Q: The target is acyl carrier protein phosphodiesterase from Gammaproteobacteria.

Target sequence: MNWLAHTLLSKNNIEYQLGNVLADPLRGAAWKGASQSLIEGMKMHKAIDKFTDKHPVLTLSKSKLGSKGHLKGVVLDLLYDHFLSQNWQAYCRYDLTDFLLVFNRKAFVSSRDYPDKAKRIVSRMAETNLLGNYQTFNGLIIALERIDQRLSARTHARETATQYLPVLEQHYDDLKADFTAFFPELVVYFKNHQLGSANNHCLL

Starting nanobody, numbered sequentially along its chain: EVQLVESGGGLVQAGGSLGLSCSASGLTVSDYINGWYRQAPGKQREFVARINRYGSTYYADTVKGRFTISRDNAKNTVYLQMNSLKPEDTAVYYCSSLSVELGDYWGQGTLVTVSS

Computed backbone of the complex, before any changes:
Amino acid sequence: MNWLAHTLLSKNNIEYQLGNVLADPLRGAAWKGASQSLIEGMKMHKAIDKFTDKHPVLTLSKSKLGSKGHLKGVVLDLLYDHFLSQNWQAYCRYDLTDFLLVFNRKAFVSSRDYPDKAKRIVSRMAETNLLGNYQTFNGLIIALERIDQRLSARTHARETATQYLPVLEQHYDDLKADFTAFFPELVVYFKNHQLGSANNHCLL
Amino acid sequence: EVQLVESGGGLVQAGGSLGLSCSASGLTVSDYINGWYRQAPGKQREFVARINRYGSTYYADTVKGRFTISRDNAKNTVYLQMNSLKPEDTAVYYCSSLSVELGDYWGQGTLVTVSS
């Protein structure tokens, strides 16, 4: 799952949500003086990824993208956030626009005193409403293009994220069904997890 | 003080209809996502229907086509029209007014009993 899902699969606390988002770009390491809530959010990110990576439905979705490739996981994470955006009303008590408006505002304010790398990542995410860009298939295409821009020349010559667009279109409904089967199980996992919560979240 | 007061609950035969009302005071319903949830004995509270600040509606699969949520901003009141009722619809129905910014509020509930 990508950053949008991680903001939703969080306690209703901005530091926790930011920890859950920042886990990947900071390689799971918080800075000295980071809040306990941010550290818990980073740990919850790892637990979500572990649950997701071993789930049979994810194996099924990956097989639909083909037998080979190193970017299949990243592509599916973005596609699943796209499906989450499309069906947001099924999983969140609030509209996506309202959820992100408050999240972006709180993220900007809360990150003022973060180290430069973390502050830059959060500020860019908030200013561009990055998490709101998954709602359309065109927004998904743009997200895949941004991955390709960050690939080394060597990797780009062998595999791109955008090369999966034809197979994503071909299997769009099947992959959406996979997400619909998977995501409720992930929601239950979060609600029952020691670092998660049954009550303190924005989920339905 | 915020209050949400449900009314219109009662006993109805299967296949029948019932209208619920939720009168709000201390808040303006048009500033919130207004919804209905229900809780059957021994079960967790479950989502039924909601209407957002712009009038868009969303329904649980178990009630689609049978239930209709609406809102009257002038009366500060939210409604749930329940048609083609089934015994499985028997529950305490709670109205809600939810806002990520302004807070979440719940009514005390109204009992709906659907007899076979």

A: All structures and effects on binding here are computed, not measured.

Q: What happens when the binder's Val100 goes to Ile, in CDR3?

A: Predicted affinity increases, and the swap is kept. Ile retains valine's contacts with target Tyr94, Asp98 and Val102 and also reaches Phe99, so its extra carbon probably fills a largely hydrophobic patch better. Binder Asp104 settles against target Tyr94 but loses its salt bridge to Arg93.

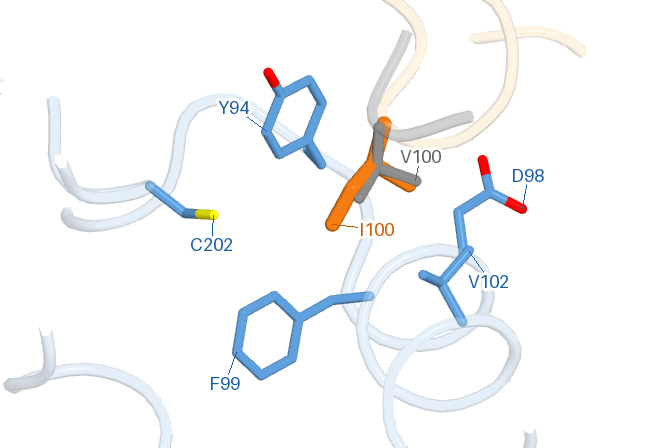
Val100 to Ile, with the old side chain gray, the new one orange, and target Tyr94, Asp98, Phe99, Val102 and Cys202 blue. Here and below, any dashes link polar atoms that lie close in one sampled model; the text goes by what most predictions agree on, which may be fewer bonds.

Q: And Tyr58 to Phe, in CDR2?

A: This design comes out ahead in the prediction and becomes the best design so far. Both rings lie against target Gln89 and Ala90. The hydroxyl seems dispensable, though the contacts don't explain why removing it helps.

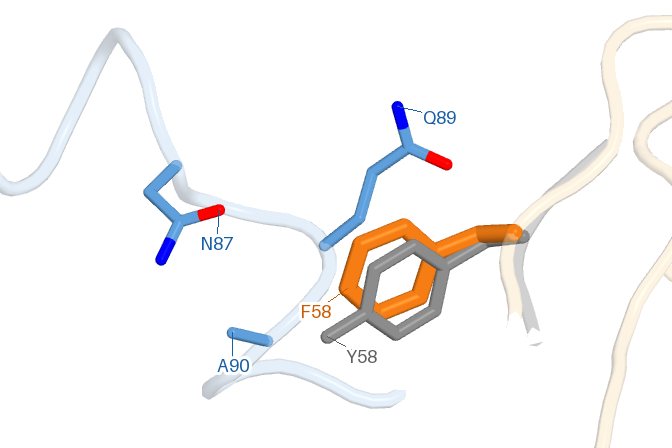
Tyr58 to Phe, beside target Asn87, Gln89 and Ala90.

Q: What about Ser99 to Thr, in CDR3?

A: It ranks worse, so Ser stays. Either residue only grazes target Tyr94, but binder Asp104 no longer rests against that ring. The added methyl may disturb the loop.

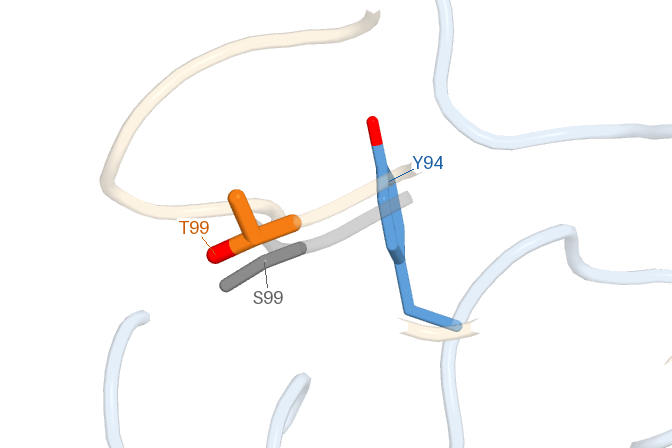
Ser99 to Thr, near target Tyr94.

Q: Suppose Ile100 goes back to Val?

A: That is a predicted loss. The contact with target Phe99 disappears, supporting the idea that isoleucine's extra reach matters.

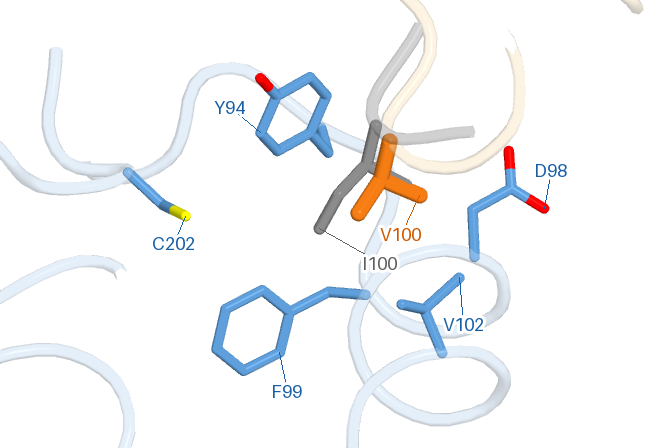
Ile100 to Val, with target Tyr94, Asp98, Phe99 and Val102.

Q: How does Phe58 to Thr fare?

A: It ranks far worse. Thr still meets target Gln89 but not Ala90, and binder framework residue Phe47 parts from target Leu204. A new hydrogen bond from binder Arg50 to the target's Arg93 backbone apparently cannot make up for the ring.

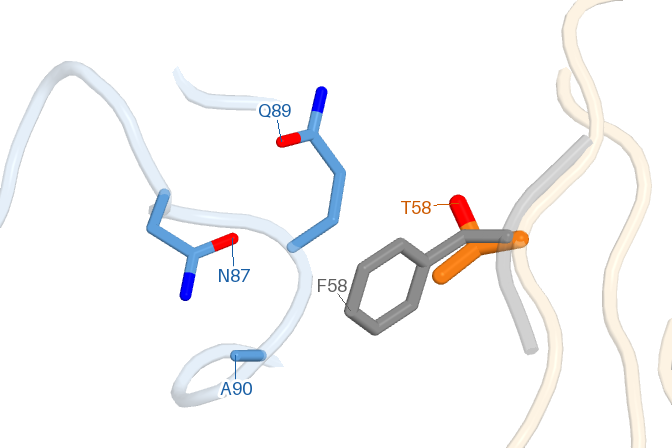
Phe58 to Thr, beside target Asn87, Gln89 and Ala90.

Q: And Phe58 to Leu?

A: Predicted affinity decreases, though less than with Thr. Leu also keeps target Gln89 and loses Ala90, with the same new bond from binder Arg50, but the contact with target Leu204 survives. Hydrophobic bulk seems to be a partial substitute for a flat ring.

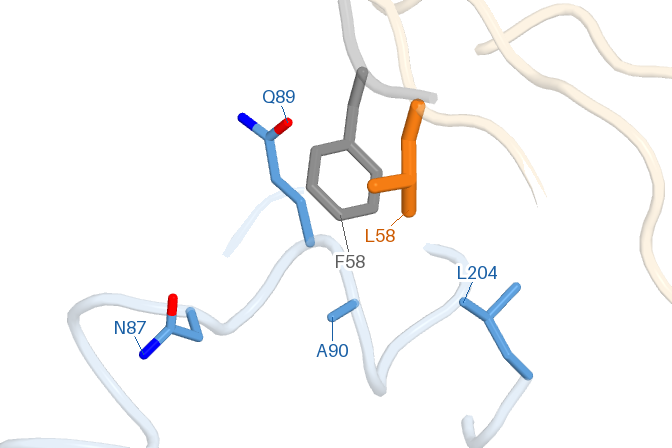
Phe58 to Leu, with target Gln89, Ala90 and Leu204.

Q: What does Leu98 to Tyr do in CDR3?

A: It is computed to be unfavorable. Both side chains touch target Arg93 and Tyr94, but binder Asp104 stops leaning on Tyr94. The larger ring may crowd its neighbors without reaching anything new.

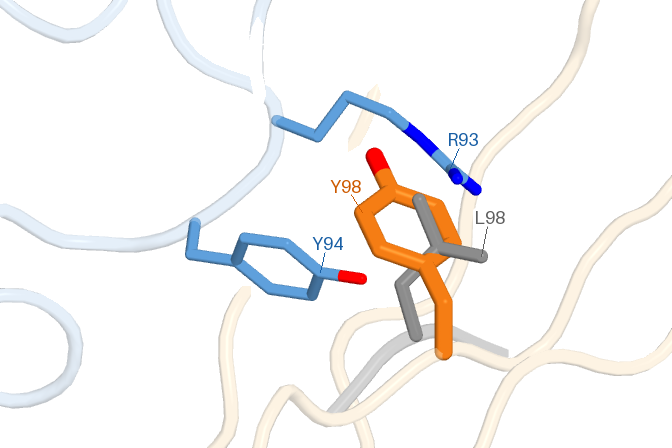
Leu98 to Tyr, beside target Arg93 and Tyr94.

Q: How about Tyr54 to Gln, in CDR2?

A: It brings a predicted gain, and Gln54 joins Ile100 and Phe58 in the best design so far. Tyr has no stable contact with the target, while Gln brushes its Asp95. A flexible, polar amide may suit that acidic neighbor, but so light a touch is thin evidence.

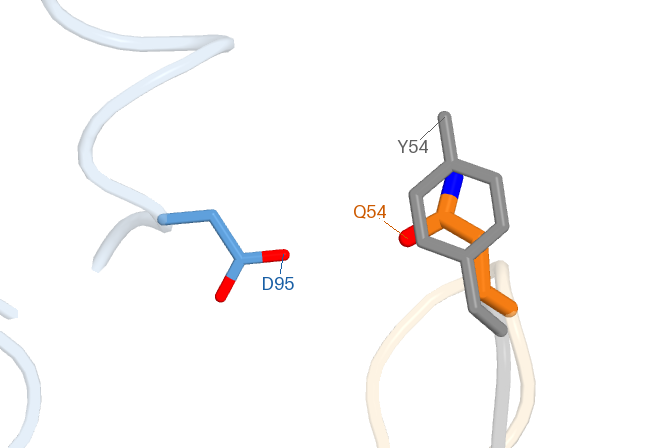
Tyr54 to Gln, near target Asp95.

Q: What if Leu98 goes to Glu?

A: The design comes out behind in the prediction. Glu forms a salt bridge with target Arg93 but gives up leucine's nonpolar contact with Arg93 and Tyr94. The charge pair probably fails to repay that loss and the cost of stripping water from a carboxylate.

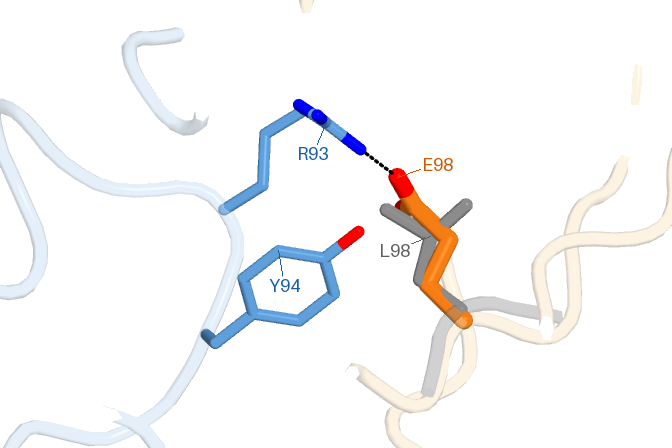
Leu98 to Glu, beside target Arg93 and Tyr94.

Q: And Phe58 to Ser?

A: The predicted loss is large. As with Thr, target Gln89 stays in contact, Ala90 does not, and binder Phe47 leaves target Leu204. Small polar side chains appear unable to cover this surface.

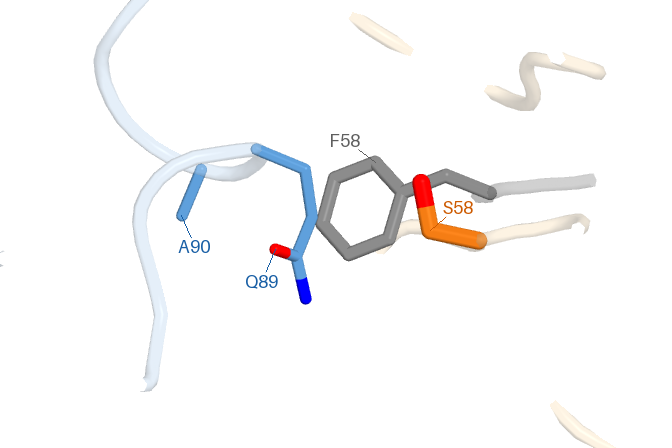
Phe58 to Ser, beside target Gln89 and Ala90.

Q: What comes of Arg50 to Thr, in CDR2?

A: Predicted affinity decreases sharply. Arg lies along target Gln89 and hydrogen-bonds to the backbone of Gln89 and Cys92. With Thr, the prediction cannot place the binder reliably, so there are no new contacts to describe. Thr is presumably too short to supply those bonds.

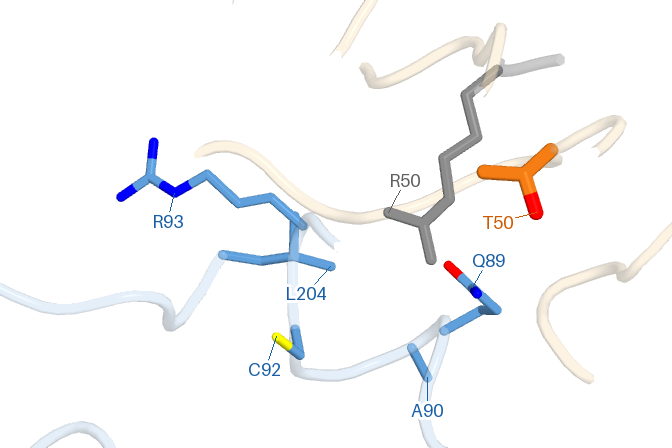
Arg50 to Thr, with target Gln89, Ala90, Cys92 and Arg93.

Q: How does Ser99 to Asp compare?

A: It ranks about the same, and Ser is retained. In place of serine's light touch on target Tyr94, Asp puts a negative charge near target Asp98, which also loses contact with binder Ile100. Both changes look unhelpful, so the contacts don't explain the tie.

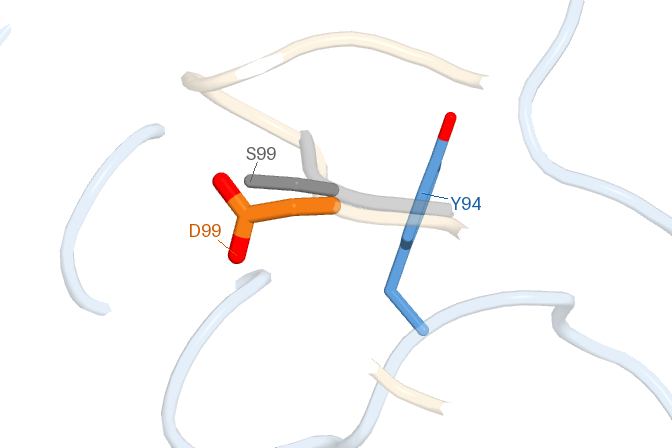
Ser99 to Asp, near target Tyr94.

Q: What about Ile100 to Phe?

A: It is computed to be strongly unfavorable. Phe keeps target Tyr94, Phe99 and Val102, adds Asn12 and Cys202, and now meets Asp98 through a backbone hydrogen bond. Binder Arg50 and Ser99 gain hydrogen bonds too. However, binder Arg53 switches its salt bridge from target Asp98 to Asp95, and binder Phe47 loses target Leu204. The ring may be too big, shifting the interface to make room.

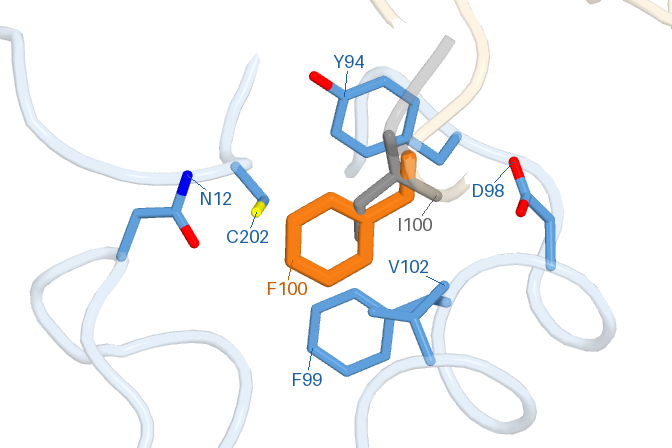
Ile100 to Phe, with target Asn12, Tyr94, Asp98, Phe99, Val102 and Cys202.

Q: And Thr57 to Ile, in CDR2?

A: This design ranks better, so the swap is carried forward. Neither residue makes lasting contact with the target, which leaves the gain unexplained. An indirect effect on neighboring binder Phe58 is one possibility.

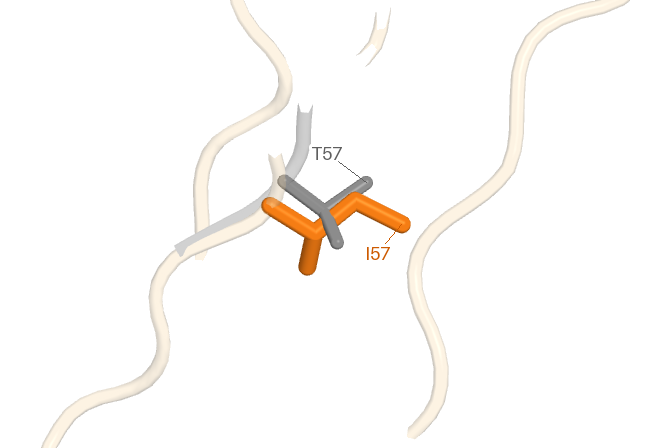
Thr57 to Ile, with no target residue near enough to draw.

Q: What does Asn52 to Lys do in CDR2?

A: It comes out far behind in the prediction. Both residues sit against target Asp95, with Lys replacing asparagine's hydrogen bond by a salt bridge. The short amide may fit a space where a long, flexible, charged chain is costly to hold.

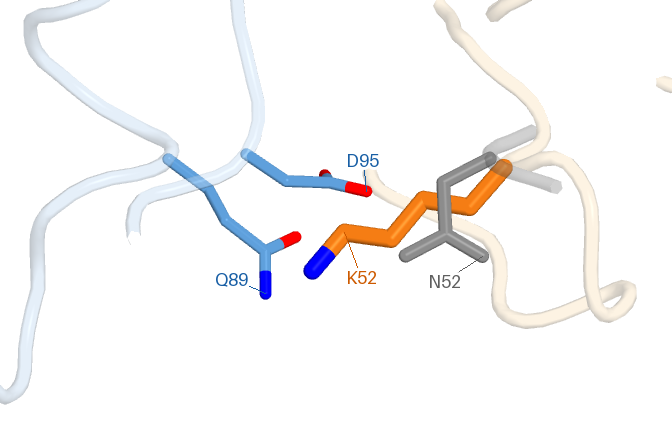
Asn52 to Lys, near target Gln89 and Asp95.

Q: Which design is best overall?

A: The one combining Tyr54 to Gln, Thr57 to Ile, Tyr58 to Phe and Val100 to Ile. It ranks far better than the start, and its interface is predicted with confidence.

Final sequence: EVQLVESGGGLVQAGGSLGLSCSASGLTVSDYINGWYRQAPGKQREFVARINRQGSIFYADTVKGRFTISRDNAKNTVYLQMNSLKPEDTAVYYCSSLSIELGDYWGQGTLVTVSS

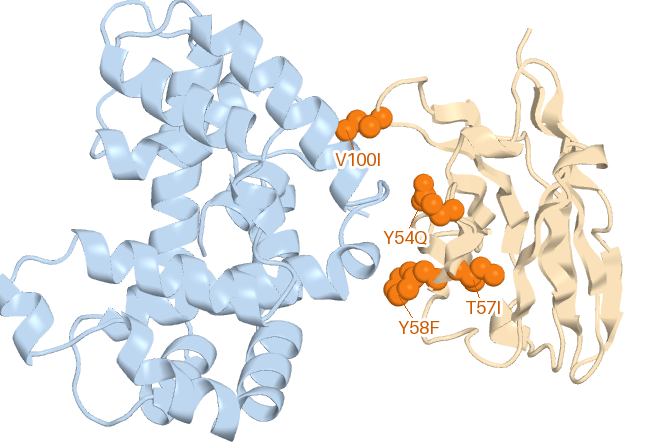
The final complex, with the target pale blue, the binder pale orange and the changed side chains as orange spheres.

Q: So what does this target want from a binder?

A: In the binder's CDR2, the predictions favor Arg50 reaching the target backbone at Gln89 and Cys92, the compact Asn52 bonding to Asp95, and a Phe58 ring covering Gln89 and Ala90. Gln54 and Ile57 are favored for less clear reasons. In CDR3, they favor medium-sized aliphatic side chains: Leu98 against target Arg93, and Ile100 among target Tyr94, Phe99 and Val102.

Binder Arg53, Glu101 and Asp104 form modelled salt bridges with target Asp98, Arg105 and Arg93, respectively, and binder Ile33 touches target Tyr94, though no swap tests these positions.

The predictions argue against shortening the binder's Arg50, removing the ring at 58, placing aromatics at 98 or 100, or putting Thr at 99. They also disfavor trading a good fit for a salt bridge, as with Lys52 or Glu98.